A phenylalanine on a loop near the amino terminus marked the binding site on the target, a heat-shock protein from Candidatus Aerophobetes. The rest of the site was formed by β-strands and neighbouring loops, and the binder was a 123-residue nanobody. All structures were computer models, and every effect on binding was predicted from them rather than measured.

Target sequence: MAKKKDKVMVFPTVCAYHDEKDENLIIEVELPGVKKKDLKLEMTDEGFCASGERADSIYQACYSFLHEITLDEAKAKFDSGLLTITVPFQKPAKPKEIIIE

Starting nanobody: DVQLVESGGGLVQAGGSLRLSCAASGFRFRVFSMYWGRQAPGKGREWVSGILRLGGTTYYASSVKGRFTISRDNAKNTLYLQMNNLKPEDTALYYCATAIMGGAVSYPQKVYWGQGTQVTVSS

This is the structural model for those sequences.
């Protein structure tokens, strides 16, 4: 009788970049063969983790945000094995003059 | 510096229980998924369990389902593995791990492992 194999953990490529207008952080996670129903995404203002389960593997990717972001306006799209997360930056505060002592 | 320090291993009779801990530092623990792996004598390292950053989703190797429970305490930067109904085949060096991406451009994630804690289950 064939022994059942446990799934392997796979840590896929993650690309992170700013859009052309520097208004959003774009994060792309490659999840080949993962179906949308098997995809889980946990996000807060500090970062996210994505998990995609397949028959033979579990894909895992976490990303720590370096900038203040607007969580309520973040969007996620999953198409053809690519998870795309768009995270708007927080609007900048008004400029201040800093006293030099 | 990422540091993962396991503890709680020991010698236990079959059917017994142990609780492993992994103290994490040097990274934002609450942002990253955490994992347990193990390496039995003469074998390669295998994944045992995993837990997403918020604790809502867990994974288990088939050989430990129903016996082991992974958990985390993000306030204490600590990962746990409760091991019940231990069997001689659970004898191994147990490691905690995390996968972290650095920088702002495309590259593979780096997996960090602790030093491990020995679990020995006697017949």
């Amino acid at each position: 009788m064939a022994k059942k194999k446990d799934k392997v953990m796979v840590f896929p490529t993650v690309c992170a970049y700013h859009d052309e207008k520097d208004e959003n952080l774009i994060i792309e996670v490659e999840l080949p063969g993962v179906k949308k129903k098997d995809l889980k995404l946990e996000m807060t203002d500090e970062g996210f983790c994505a998990s995609g389960e397949r028959a033979d593997s579990i894909y895992q990717a976490c990303y720590s945000f370096l900038h203040e972001i607007t969580l309520d306006e973040a969007k996620a799209k999953f198409d053809s094995g690519l998870l795309t997360i768009t995270v708007p930056f927080q609007k900048p505060a008004k400029p201040k003059e800093i006293i030099i002592e | 510096d990422v540091q993962l320090v396991e503890s709680g291993g020991g010698l236990v009779q079959a059917g017994g229980s142990l609780r492993l801990s992994c103290a994490a530092s040097g990274f934002r623990f609450r942002v990253f998924s955490m994992y347990w792996g193990r390496q039995a004598p003469g074998k390669g390292r295998e994944w045992v369990s995993g837990i997403l950053r918020l604790g809502g989703t867990t994974y288990y190797a088939s050989s430990v389902k129903g016996r082991f429970t992974i958990s985390r305490d993000n306030a204490k930067n600590t990962l746990y593995l409760q091991m019940n109904n231990l069997k001689p085949e659970d004898t191994a060096l147990y490691y905690c791990a995390t996968a972290i991406m650095g920088g702002a451009v495309s590259y593979p994630q780096k997996v960090y492992w602790g030093q491990g804690t020995q679990v020995t289950v006697s017949s």

Residues were numbered sequentially along each chain, without an antibody numbering scheme. At the start, binder Y35, W47, A99, Q109 and V111 surrounded that phenylalanine, target F11. Of the binder's three complementarity-determining regions (CDRs), CDR1 also reached target E46, Q60 and S64, CDR2 lay over target E42, C49 and S51, and CDR3 met target V14, C15 and Y63. Each round tested one mutation against the baseline, the best design up to that point.

In round 1, the predicted verdict on S33L in the binder's CDR1 was much worse binding. The serine had hydrogen-bonded to target Q60, whereas the leucine variant could not be placed reliably on the target. A larger, nonpolar side chain may not have fitted this polar spot. The starting design remained the baseline.

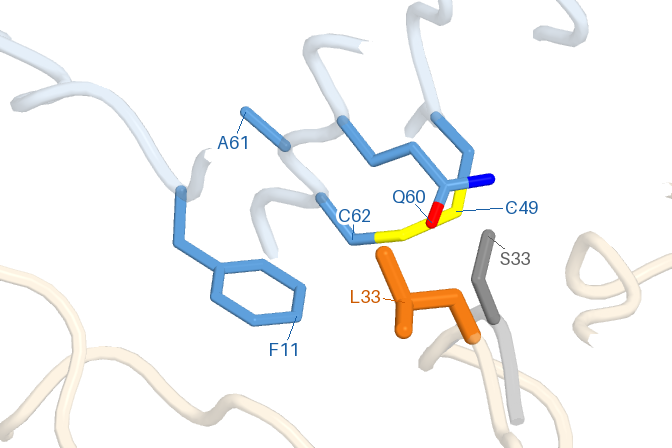
S33L beside target F11, C49, Q60, A61 and C62, with the old side chain in gray, the new one in orange and target residues in blue. Only one of the repeated predictions is pictured each time, with dashes for its possible hydrogen bonds; only those that persist from model to model count as bonds in the text.

Round 2 produced the CDR1 mutant R28E, in which predicted binding was preserved. Glutamate kept a hydrogen bond to target S64 but gave up the arginine's salt bridge with target E46 and its bonds to the target backbone. Even a charge reversal was tolerated, suggesting that this salt bridge contributed little. The baseline was unchanged.

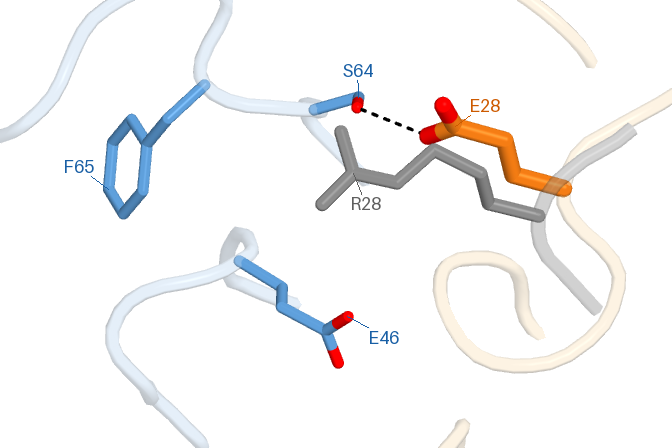
R28E with target E46, S64 and F65.

In round 3, Y107G in CDR3 was expected to raise affinity for the target. The tyrosine had only grazed target T13 and V14. Glycine formed a backbone-to-backbone hydrogen bond with V14, and binder S106 gained a bond to the backbone of target A16. Removing the ring probably let the main chains approach closely enough to pair. Y107G entered the baseline.

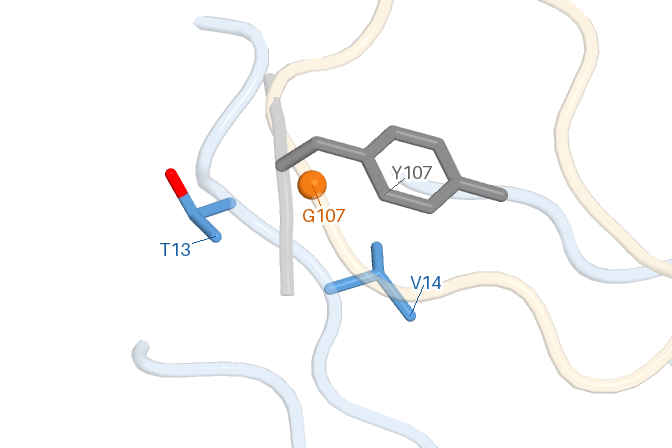
Y107G with target T13 and V14.

In round 4, G107L was predicted to hinder binding. Leucine made only glancing contact with target V14, the backbone bond disappeared, and binder S106 lost its contacts with target C15 and A16. Together with the tyrosine result, this suggested that bulk at position 107, aromatic or aliphatic, held the chains apart. Glycine was retained.

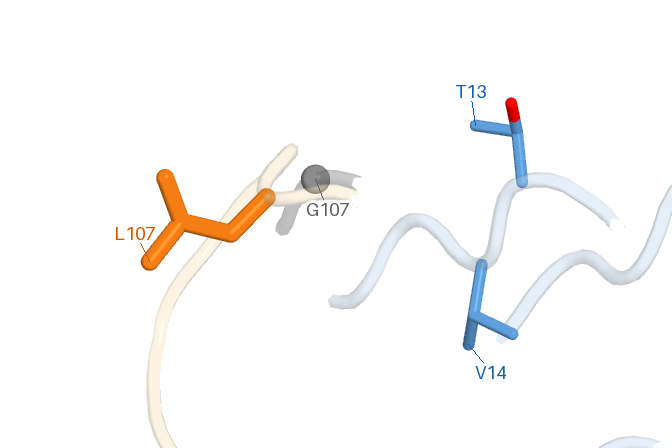
G107L with target T13 and V14.

The round 5 entry, R28N, showed essentially no predicted change from the baseline. Arginine had formed a salt bridge with target E46 and hydrogen bonds to target S64 and F65, while asparagine simply hydrogen-bonded to E46. Position 28 again appeared not to need a positive charge, and the mutation was not adopted.

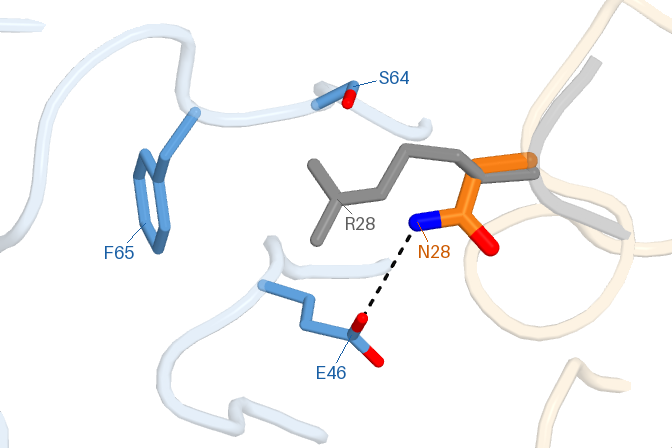
R28N with target E46, S64 and F65.

Round 6 assessed R30N in CDR1, and the computed effect was inconsequential. The arginine's packing and salt bridge with target E46 gave way to a hydrogen bond with the same residue. Surface salt bridges compete with water and often add little, so a neutral polar contact may have sufficed. The baseline kept R30.

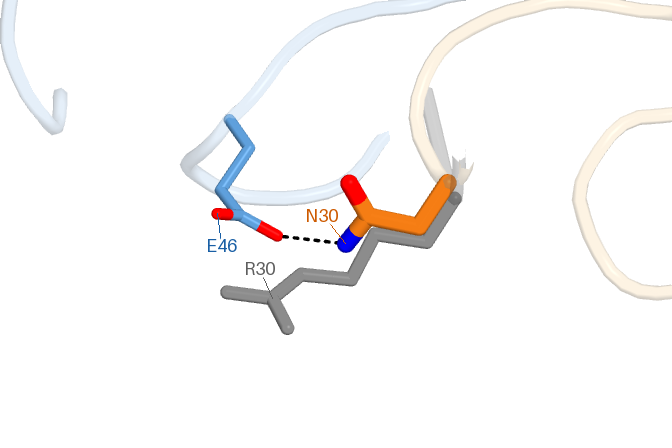
R30N with target E46.

In round 7, the verdict on G103R in CDR3 was that modelled binding held steady. Glycine had made a main-chain hydrogen bond with the backbone of target S64, and arginine found no lasting partner on the target. The contacts did not explain why this loss carried no evident cost. The mutation was set aside.

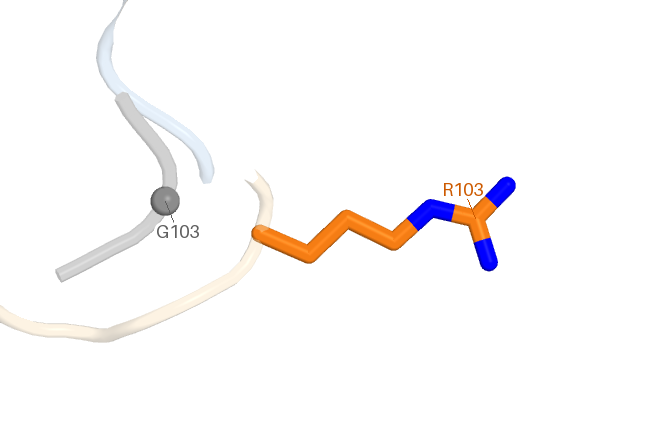
G103R, with the old binder laid onto the new pose and no target residue close enough to be drawn.

Round 8 gave the CDR2 mutant Y59R, with diminished predicted binding. Like tyrosine, arginine hydrogen-bonded to target S51 and lay against target I58, and it added a salt bridge with target E53. However, binder W47 lost contact with target F11, and binder Y35 lost its hydrogen bond to target Q60. These losses may have outweighed the new charge pair and other gains nearby. Y59 was kept.

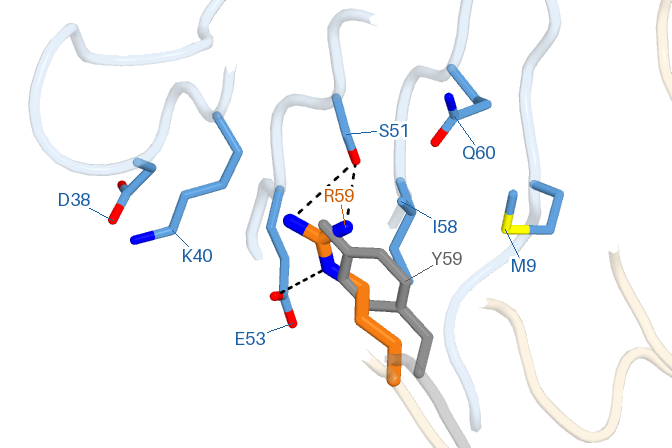
Y59R with target M9, D38, K40, S51, E53, I58 and Q60.

In round 9, L52R in CDR2 was expected to lower affinity. Leucine had rested against target E42 and S51, whereas arginine formed a salt bridge with E42 and touched target C49. The binder shifted, and its R28 and R30 lost their packing against target E46. The charge pair apparently came at the expense of the wider fit, and the baseline stood.

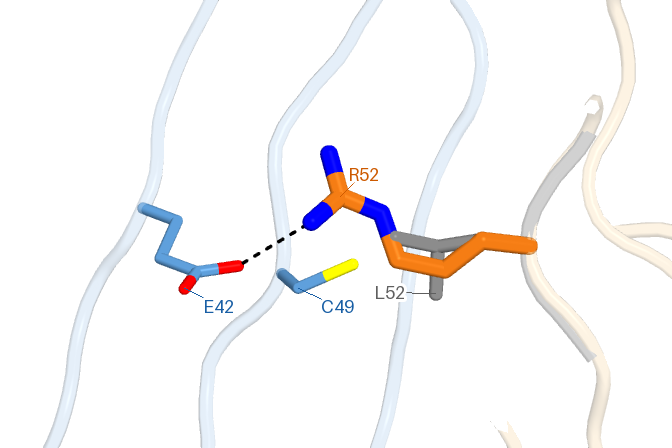
L52R near target E42 and C49, with the old binder laid onto the new pose.

In round 10, L52K was predicted to hinder binding. Lysine reproduced the salt bridge with target E42, the contact with target C49 and a shift that loosened CDR1 from target E46. The agreement between the two basic residues suggested that a long, positive side chain here drew the binder into a poorer position. L52 stayed.

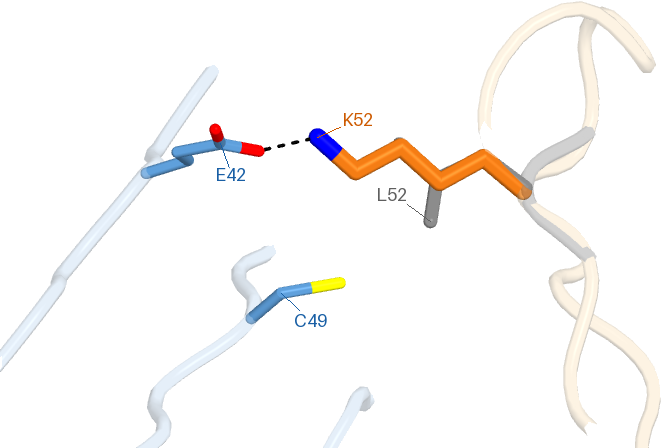
L52K near target E42 and C49, with the old binder laid onto the new pose.

The round 11 entry, Q109L in CDR3, was a predicted regression from the baseline. Leucine still lay against target F11 and A61 but lost the contact with target V14 and the hydrogen bonds to the backbone of target P12 and Q60. The glutamine amide probably tied these two target segments to CDR3, which a hydrocarbon side chain could not do in the same way. Q109 was retained.

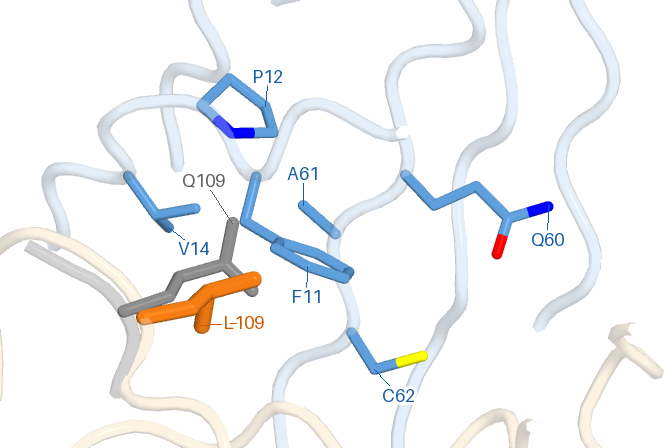
Q109L with target F11, P12, V14, Q60, A61 and C62.

Round 12 assessed G102N in CDR3, and the computed effect was beneficial. Glycine had scarcely reached target Y63 and S64, while asparagine settled against target S64 and L66. Binder F32, M101 and V105 gained packing with target Y63, A61 and V14, respectively, although CDR2 lost some contacts. The added side chain seemed to fill unused space and seat the loop better. G102N joined Y107G in the baseline.

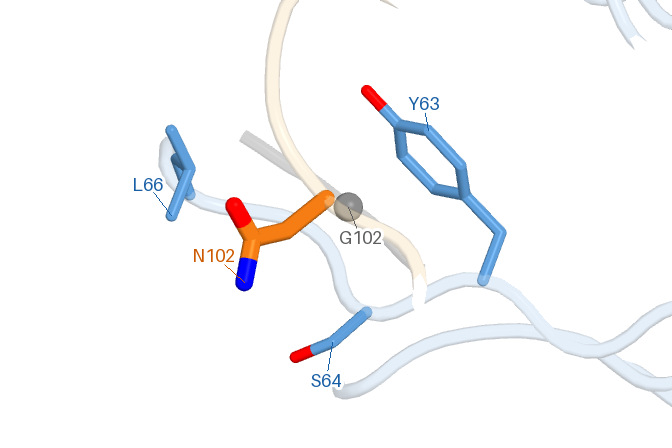
G102N with target Y63, S64 and L66.

In round 13, the verdict on A104G in CDR3 was that predicted binding worsened. Alanine had only brushed target A16 and Y63, and the glycine backbone gained a hydrogen bond to Y63. Elsewhere, binder V31, F32 and M101 lost packing with target E46, Y63 and A61, respectively. Extra flexibility next to binder G103 may have unsettled the loop. The mutation was discarded.

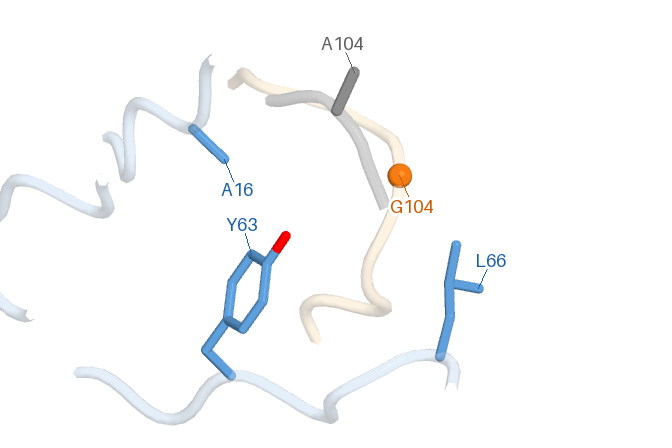
A104G with target A16, Y63 and L66.

Round 14 produced the mutant N102V, in which modelled binding was diminished. Valine kept the contact with target L66 but not that with target S64, and binder M101 no longer lay against target A61. Asparagine, which is polar and accepts turn conformations that β-branched valine resists, may have suited this loop better. N102 remained.

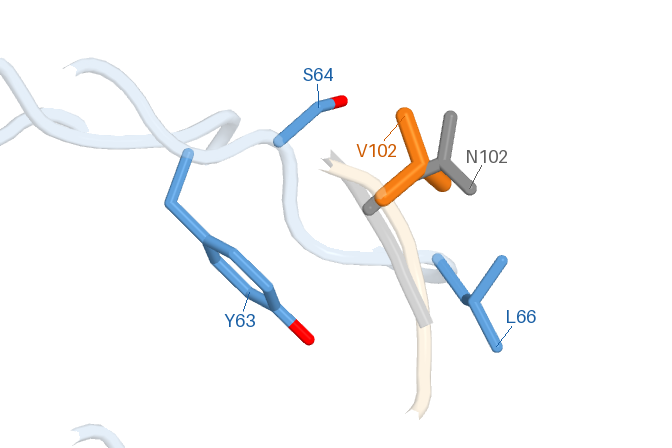
N102V with target Y63, S64 and L66.

In round 15, V31N in CDR1 was expected to lower affinity. Valine had fitted against target E46 and S64. Asparagine stayed on S64 and added a hydrogen bond to it, but the E46 contact was lost, as was that between binder F32 and target Y63. Shape appeared to matter more here than an extra polar bond, and V31 was kept.

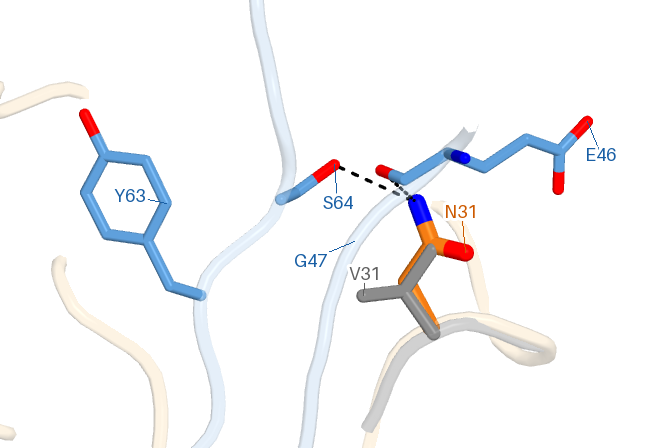
V31N with target E46, G47, Y63 and S64.

In round 16, R53G in CDR2 was predicted to help binding greatly. Arginine had hydrogen-bonded to the backbone of target E42 and G47 and pressed against target F48 and C49, whereas glycine hardly touched the target. Binder R28, V31 and L52 gained packing with target S64, G47 and Q60, respectively, while binder Y35 lost its hold on Q60.

The contacts alone did not account for so large a gain. The arginine may have been costly to accommodate despite its bonds, or glycine may have allowed a more favorable loop conformation. R53G was carried forward with G102N and Y107G.

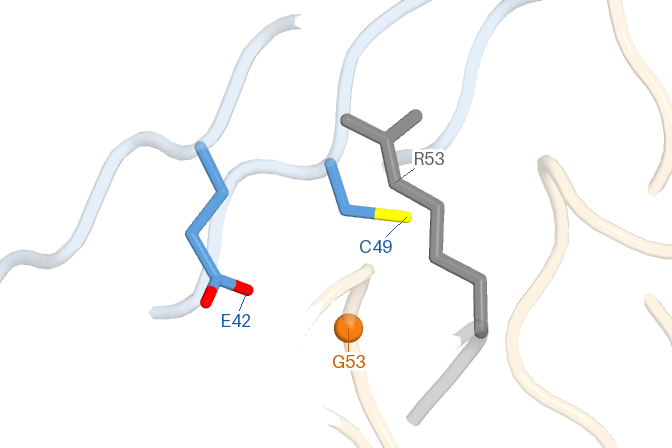
R53G near target E42 and C49, with the old binder laid onto the new pose.

The round 17 entry, A104F, brought no appreciable predicted change from the baseline. Where alanine had just reached target A16, the phenyl ring lay against target Y17 and H18. There seemed to be room for bulk at this edge of the site but little reward for it, and alanine was retained.

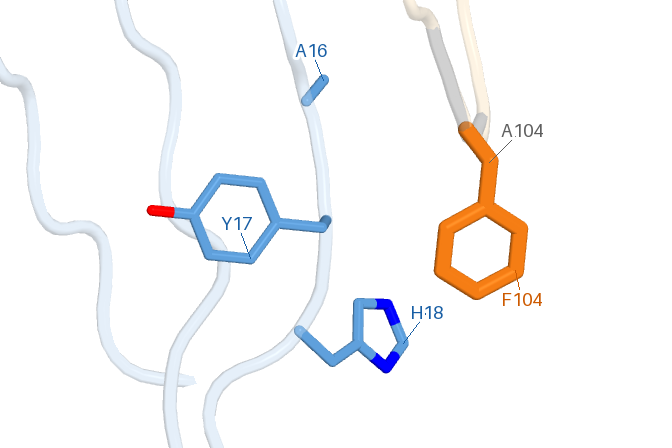
A104F with target A16, Y17 and H18.

Round 18 assessed S106R in CDR3, and the computed effect was inconsequential. Serine had by then been only skimming target V14 and C15, and arginine made fuller contact with C15 without finding a charged partner. Any benefit may have been offset by the cost of ordering a long side chain. The baseline was unchanged.

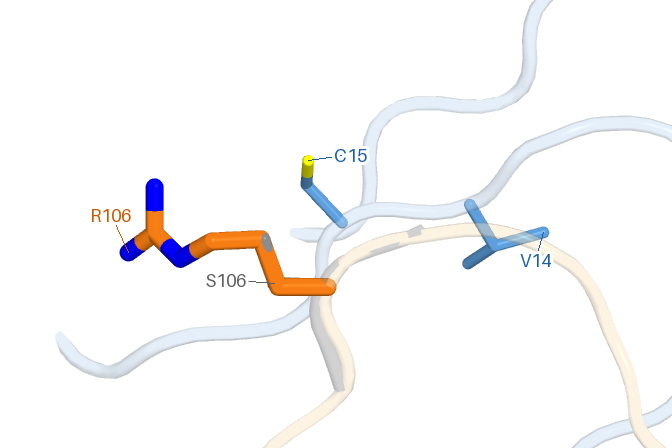
S106R with target V14 and C15.

In round 19, R30N was applied to the updated baseline, and predicted binding held steady. As in round 6, a hydrogen bond to target E46 replaced the salt bridge and packing. The charge thus appeared dispensable in both backgrounds, and the mutation was not adopted.

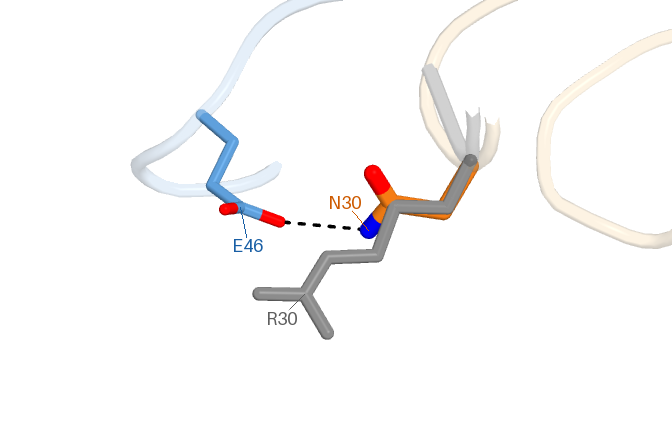
R30N with target E46.

The best design overall was that of round 16, which carried R53G, G102N and Y107G. Its predicted binding was far better than that of the starting nanobody, and its interface was modelled with confidence.

Final nanobody: DVQLVESGGGLVQAGGSLRLSCAASGFRFRVFSMYWGRQAPGKGREWVSGILGLGGTTYYASSVKGRFTISRDNAKNTLYLQMNNLKPEDTALYYCATAIMNGAVSGPQKVYWGQGTQVTVSS

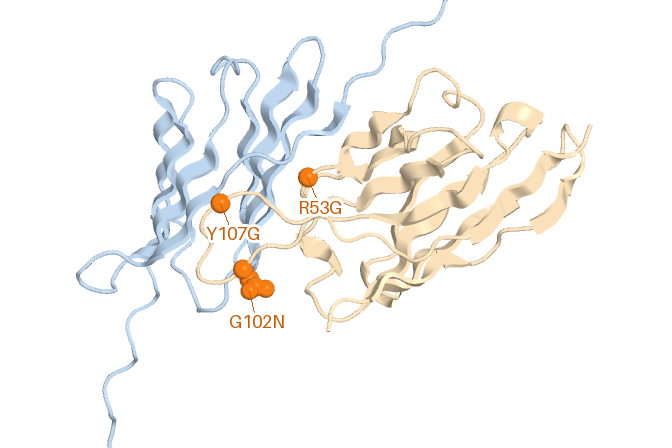
The whole final complex, with the target in pale blue, the binder in pale orange and the side chains that differ from the start as orange spheres.

Taken together, the predictions favored a binder that enclosed target F11 and brought its own backbone close to the target's strands. Aromatic Y35 and W47 and aliphatic A99 and V111 of the binder covered F11, although none of them was varied. Beside them, binder position 109 did better with glutamine, which could both pack and bond to the target backbone. Glycine was favored at binder position 107, where it paired with the main chain of target V14, and most strongly at position 53, next to the L54 and G55 backbone that bonded to target E42.

Elsewhere on the binder, the models preferred a small polar serine at 33 facing target Q60, valine at 31 against target E46 and S64, uncharged leucine at 52, tyrosine at 59 over target I58, and asparagine at 102 against target L66. Binder positions 28, 30, 103 and 106 tolerated the substitutions tried, and 104 accepted phenylalanine, all without gain. The predictions argued against bulk at 33, 53 and 107, glycine at 104, glycine or valine at 102, asparagine at 31 and leucine at 109. They also disfavored basic residues at 52 and 59, whose new salt bridges came with a poorer overall fit.